# A minibinder interface on the acyl carrier protein of Sphingomonas

The binding site on the acyl carrier protein from Sphingomonas poses a problem of mixed chemistry. Nonpolar side chains lie among both acidic and basic residues, and loops offer backbone groups for hydrogen bonding. A binder has to cover the greasy surface without stranding polar groups away from water. All structures and outcomes described here were predicted by modelling, and none was tested experimentally.

Target sequence: MLDRLGLGGDGDEIEAIEDVERDFHVKIETTTAIEWRTVGDVYNALLLVLPDYVKAQPTTWRRFCRALCQVTGDDPEAVGRDTILIGRPWGVIAGIRRLFGR

Starting binder, a helical minibinder of 88 residues: NEELLELIALYFELSKKDPEKYKDKMDDIAEKIIDIVEEEELDAEENEDLATVFFAILLHISRYSDGKDNKKLYDRLKKLYKRIRKKA

Each step mutated the working design, the best binder up to that point, and was judged against it.

## Helix 3 and the N-terminal region

Where A9V and S62R were made, the binder's predicted affinity climbed. In helix 3, Ser62 had hydrogen bonded to target Glu18, whereas arginine packed against it and formed a salt bridge. In helix 1, Val9 lost the contacts that alanine had made with target Ile96 and Phe100. The charge pair was the likelier benefit, although it was not isolated. Both mutations were carried forward.

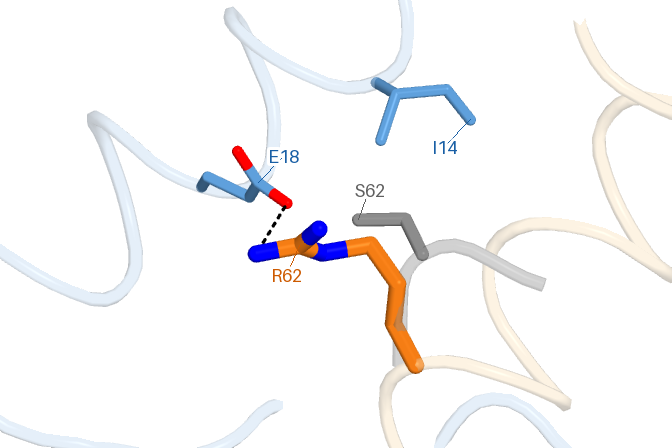
S62R near target Ile14 and Glu18, with the old side chain in gray, the new one in orange and target residues in blue. Throughout, dashed lines are the polar contacts of just the one model drawn; a bond that most other predictions lack is treated as absent in the text.

On the matter of D49Y and T52H, both in helix 3, modelled binding improved. Asp49 had paired with target Arg88; tyrosine instead spread across Pro89, Val92, Gly95, Ile96 and Leu99, a largely nonpolar surface suited to a broad ring. Thr52 had rested on target Ile34 and Val92, while histidine packed against Ile86, Arg88 and Val92 and hydrogen bonded to the Trp36 backbone. The pair joined the working design.

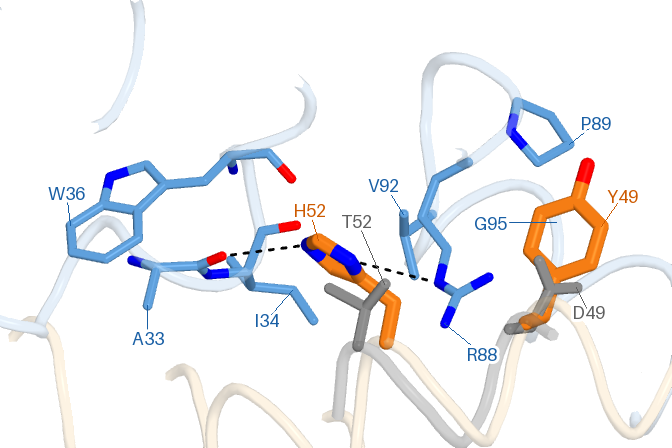
T52H and D49Y with target Ala33, Ile34, Trp36, Arg88, Val92 and Gly95.

By the model's reckoning, the variant carrying N1V, Y49M and R62Y was a far weaker binder than the working design. Tyr62 still touched target Glu18 but could not replace arginine's salt bridges to Glu18 and Glu21. Met49 shifted toward target Arg88 and Trp90, leaving Val92 and Ile96. At the N-terminus, Val1 packed on target Phe100 where asparagine had made a backbone hydrogen bond. Any of these changes could have contributed.

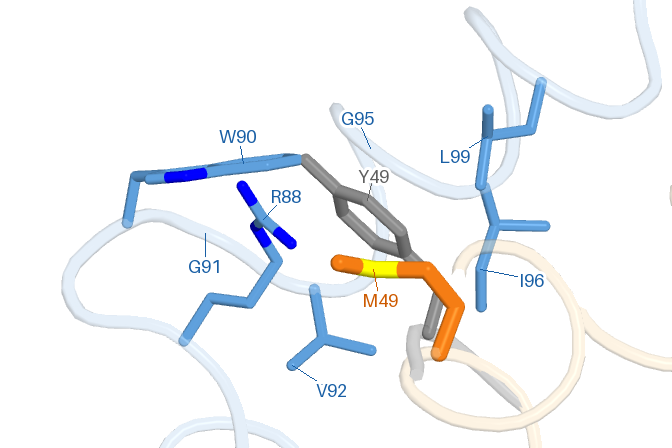
Y49M among target Arg88, Trp90, Val92, Gly95, Ile96 and Leu99.

With F12D and E45D, affinity was predicted to be roughly preserved, and the working design stood. In helix 1, Phe12 had packed on target Ile34, whereas aspartate touched Ile93. In helix 3, Asp45 stayed against target Leu99 and exchanged glutamate's salt bridge to Arg98 for one to Arg88. The two basic residues apparently offered alternative partners for an acid.

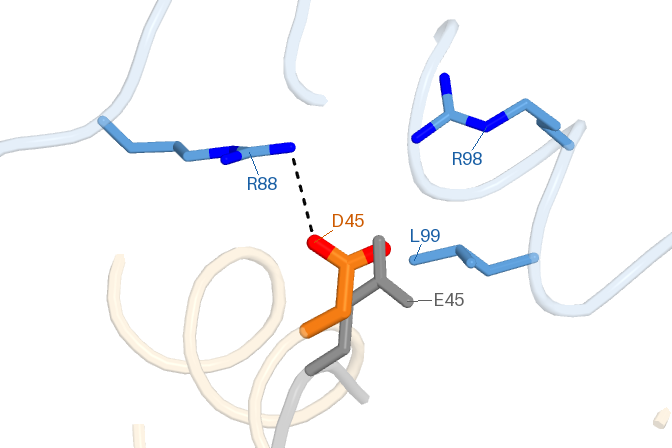
E45D with target Arg88, Arg98 and Leu99.

E48Q and R63M, both in helix 3, left computed binding essentially unaffected and were not adopted. Glu48 had packed on target Pro89, but glutamine only grazed that loop. Met63 gave up arginine's salt bridge to target Glu29 while lying against both Lys27 and Glu29, which suggested that this charge pair was dispensable.

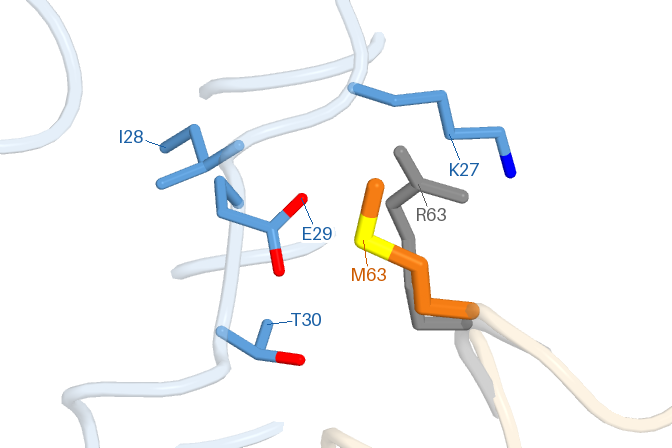
R63M beside target Lys27, Ile28, Glu29 and Thr30.

## Helices 1, 3 and 4 across the target face

The model rated the H52A and R85H variant a weaker binder than the working design. Ala52 still touched target Arg88 and Val92 but lost the Ile86 contact and the hydrogen bond to the Trp36 backbone. In helix 4, His85 remained beside target Gly9 without arginine's salt bridge to Glu13, as befits a shorter, mostly neutral side chain. The cost could not be divided between the two.

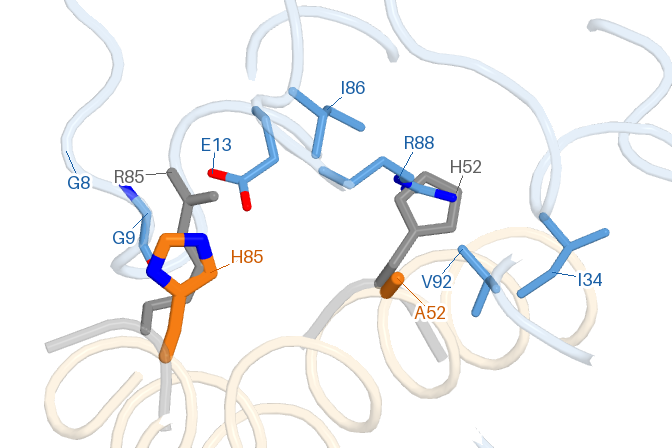
H52A and R85H with target Gly9, Glu13, Ile34, Ile86, Arg88 and Val92.

Where F12A was made alone, predicted affinity slipped. The phenylalanine in helix 1 had covered target Ile34, whereas alanine scarcely reached Ile34 or Ile93. Lost packing was a plausible cause. Aspartate had been tolerated here alongside E45D, however, so the result did not establish a need for an aromatic ring.

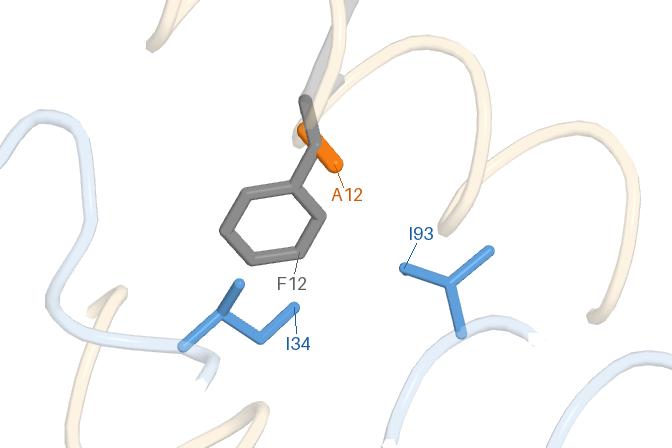
F12A opposite target Ile34 and Ile93.

As for E45R and Y64K, modelled binding suffered. Arg45 kept its contact with target Leu99 but lost the salt bridge to Arg98, bringing a positive charge to a region where either acid had found a partner. Near the other end of helix 3, Tyr64 had hydrogen bonded to target Glu29, and lysine made no lasting contact despite its complementary charge. Either loss may have mattered.

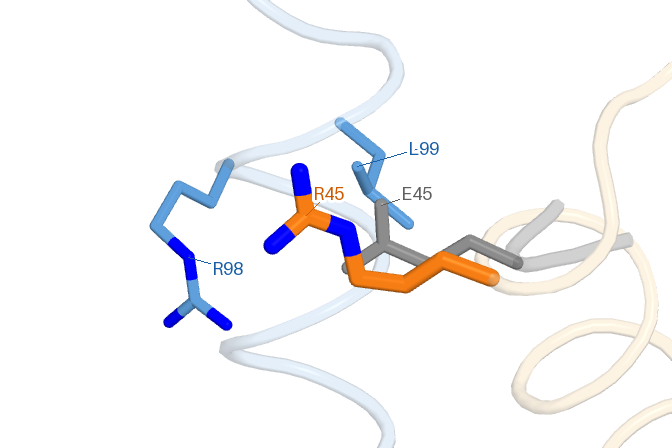
E45R near target Arg98 and Leu99.

The H52Y and R63Q variant was computed to bind more weakly than the working design. Tyr52 hydrogen bonded to the backbone of target Gly87 and Arg88 in place of Trp36. Gln63 traded arginine's Lys27 packing and Glu29 salt bridge for hydrogen bonds to target Glu29 and Thr30. New hydrogen bonds thus did not guarantee a gain. Since methionine had been tolerated at 63, the displaced histidine was the likelier explanation.

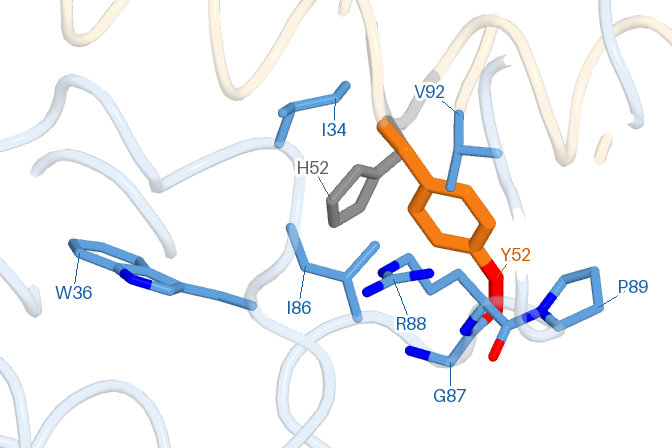
H52Y with target Ile34, Trp36, Ile86, Gly87, Arg88 and Val92.

When A51E and F55Y were introduced into helix 3, expected affinity fell. Ala51 had only brushed target Ile86; glutamate packed against it but came close to the like charge of Glu13. Tyr55 gained a hydrogen bond to the backbone of target Glu13 and lost phenylalanine's contact with Trp36. Charge repulsion and a hydroxyl in a largely nonpolar pocket were both possible penalties.

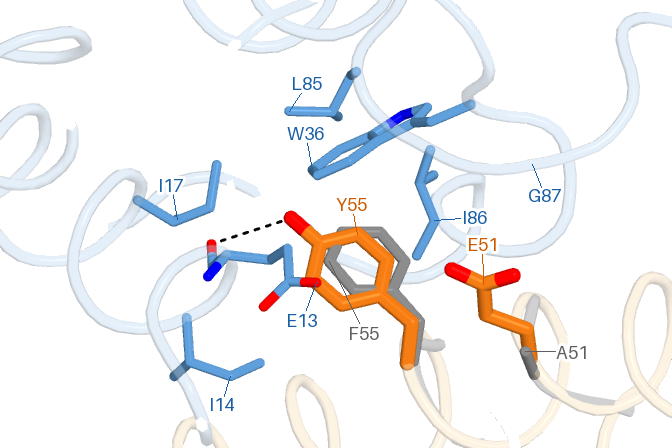
F55Y and A51E with target Glu13, Ile14, Ile17, Trp36 and Ile86.

## Helix 4 and its neighbours at the interface

In the case of E2R, E46Q and K78Y, predicted binding improved. Lys78 in helix 4 had hovered near target Asp10, Gly11 and Glu15, whereas tyrosine settled against Ile14. Position 2 in helix 1 remained marginal, and Gln46 in helix 3 touched target Leu99 and Phe100 as glutamate had. The added nonpolar packing was the clearest change, though its share was unknown. All three mutations were retained.

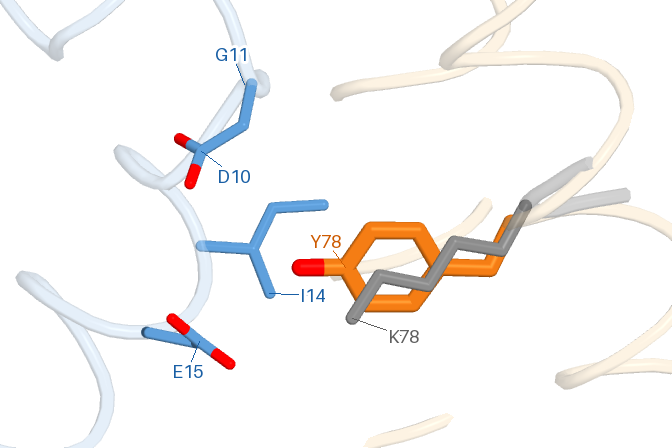
K78Y near target Asp10, Gly11, Ile14 and Glu15.

By the model's estimate, the variant with L42F, A51G and L59I was weaker than the working design. In the loop before helix 3, Phe42 met target Phe100 just as leucine had. Gly51 lost alanine's faint contact with target Ile86, and branched Ile59 kept Ile14, Ile17 and Thr30 but exchanged Trp36 for Ala33. Glycine and isoleucine favor helices less than the residues they replaced, so helix 3 may also have been less stable.

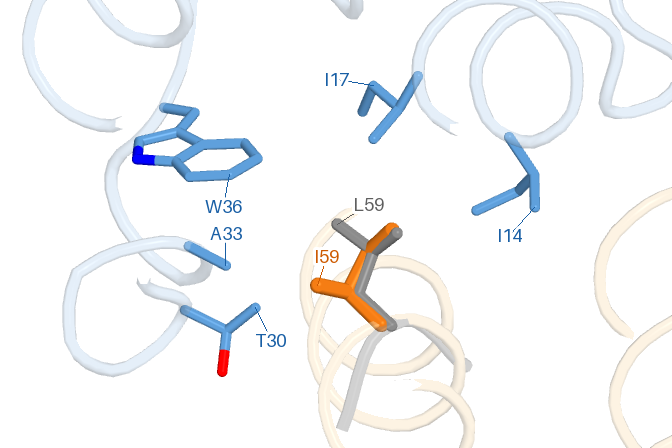
L59I with target Ile14, Ile17, Thr30, Ala33 and Trp36.

Where Y49N, L50F and R85Y were combined, computed affinity dropped sharply. The small, polar Asn49 no longer covered target Val92 and Gly95. Leu50 had packed on target Ile96 and Phe100, while the bulkier phenylalanine hardly met Ile96. Tyr85 reduced the salt bridge with target Glu13 to a hydrogen bond and packing. Helix 3 and helix 4 therefore both gave up interactions, and the losses may have compounded.

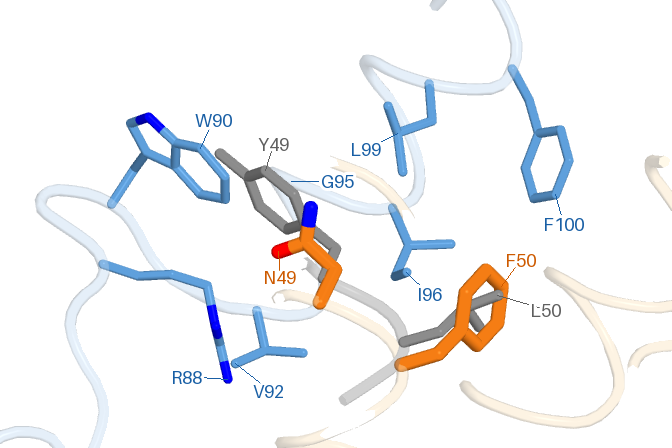
Y49N and L50F facing target Val92, Gly95, Ile96, Leu99 and Phe100.

On the matter of Y81M and R85I, both in helix 4, modelled binding suffered heavily. Tyr81 had packed on and hydrogen bonded to target Glu13, and Arg85 had formed a salt bridge with it. Met81 made only glancing contact with target Glu13 and Ile14, and Ile85 touched just Gly9. Depriving the carboxylate of both polar partners probably explained the loss.

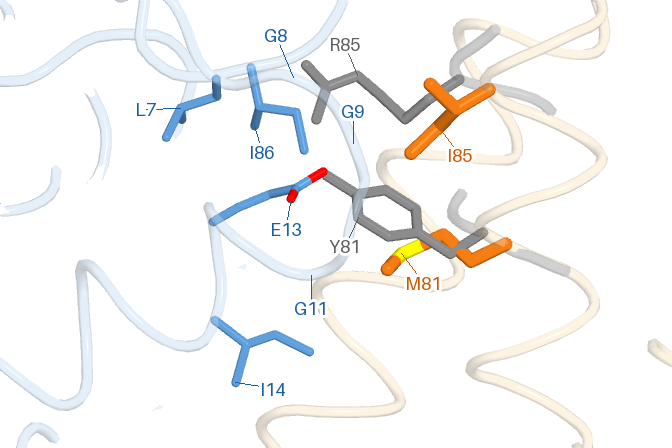
R85I and Y81M around target Gly9, Glu13, Ile14 and Ile86.

## The N-terminus and the flanks of helix 3

The N1H variant was predicted to bind about as well as the working design and was not kept. Histidine packed on target Phe100, which the terminal asparagine now only skimmed. Binder Leu42 lost its own contact with that ring, so the mutation may simply have exchanged one contact for another.

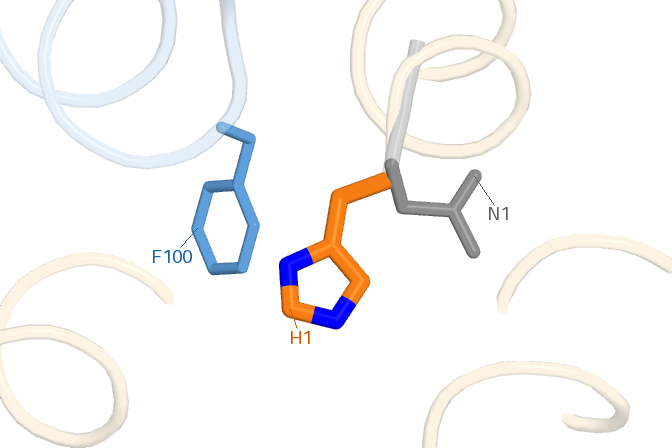
N1H beside target Phe100.

Where Q46K was made in helix 3, modelled affinity was largely preserved, and glutamine stayed. Lysine lay against target Leu99 and Phe100, as glutamine and glutamate had before it. This position seemed to pack through the hydrocarbon stem of its side chain, with little preference for the terminal group.

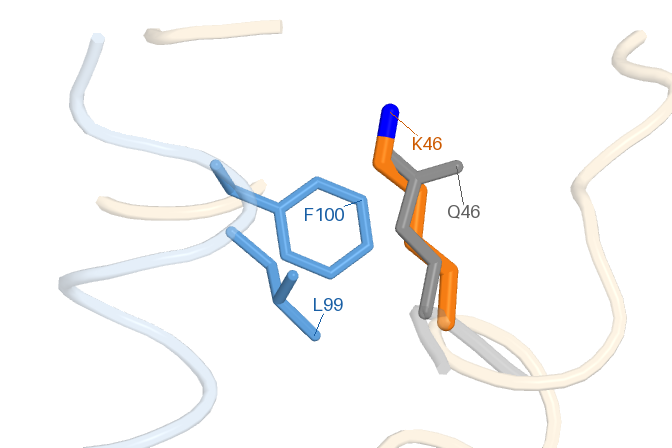
Q46K against target Leu99 and Phe100.

With V9R and E48D, expected binding suffered. Val9 in helix 1 had grazed target Arg97, while arginine found no stable partner. Asp48 in helix 3 touched target Arg88 as glutamate had. Binder Leu5 and Ile8 also lost their packing on target Arg97 and Ile96, respectively, hinting that helix 1 had shifted, but the contacts at the mutated positions explained little.

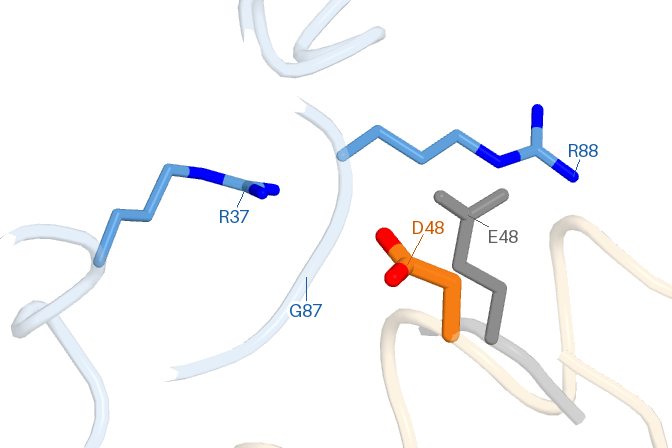
E48D with target Arg37, Gly87 and Arg88.

By the model's reckoning, the H60Q variant was a stronger binder than the working design. In helix 3, histidine had barely reached target Thr30. Glutamine hydrogen bonded to target Thr30 and Thr31, including the Thr31 backbone, and packed against Thr31. Its flexible amide, both donor and acceptor, appeared well matched to this polar loop. The gain could be assigned to this single mutation, which was kept.

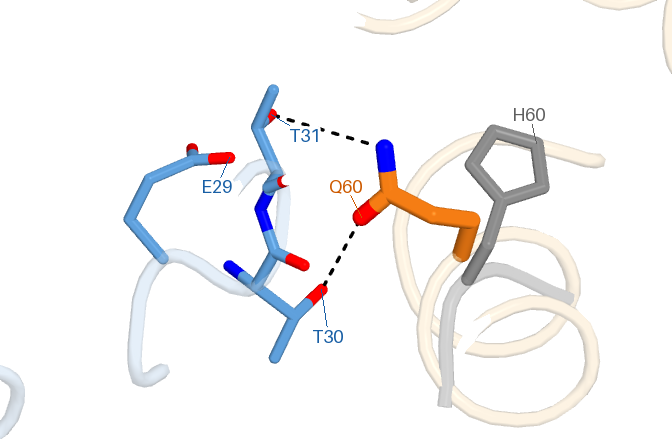
H60Q with target Glu29, Thr30 and Thr31.

## What the target asks of a binder

The best design overall carried E2R, A9V, E46Q, D49Y, T52H, H60Q, S62R and K78Y. It was predicted to bind far better than the starting binder, and its interface was modelled with confidence.

Final sequence: NRELLELIVLYFELSKKDPEKYKDKMDDIAEKIIDIVEEEELDAEQNEYLAHVFFAILLQIRRYSDGKDNKKLYDRLYKLYKRIRKKA

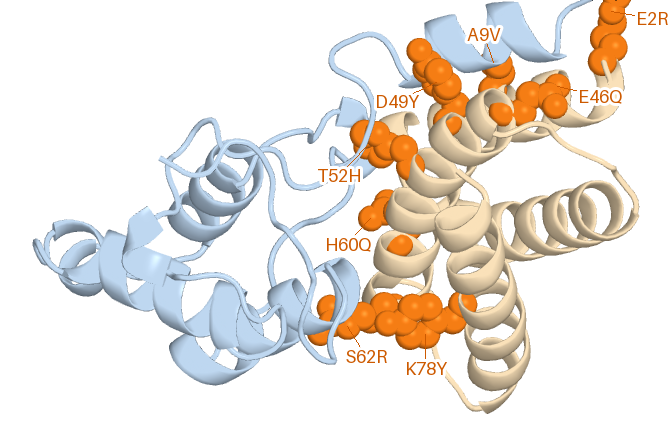
The final complex, with the target in pale blue, the binder in pale orange and side chains that differ from the start as orange spheres.

The predictions favored a binder built around helix 3 with two nonpolar patches. Tyr49 and Leu50, supported by helix 1, covered the target surface from Val92 to Phe100. Phe55, Leu58 and Leu59, joined by Tyr78, gathered around target Ile14. Between the patches, histidine was favored at 52, where it combined packing with hydrogen bonds to the target backbone around Trp36, and nearby Phe12 covered target Ile34.

Around this core, the predictions favored specifically matched polar groups: Tyr81 and Arg85 for target Glu13, Arg62 for Glu18 and Glu21, Gln60 for Thr30 and Thr31, and an acid at 45 for Arg98 or Arg88. Binder positions 1, 46 and 63 appeared more permissive. The predictions argued against alanine at 12, smaller side chains at 49, replacing His52, and placing an acid near target Glu13 or stripping it of its polar partners. Apart from Gln60 and the warning against Ala12, these preferences were inferred from combined mutations and modelled contacts.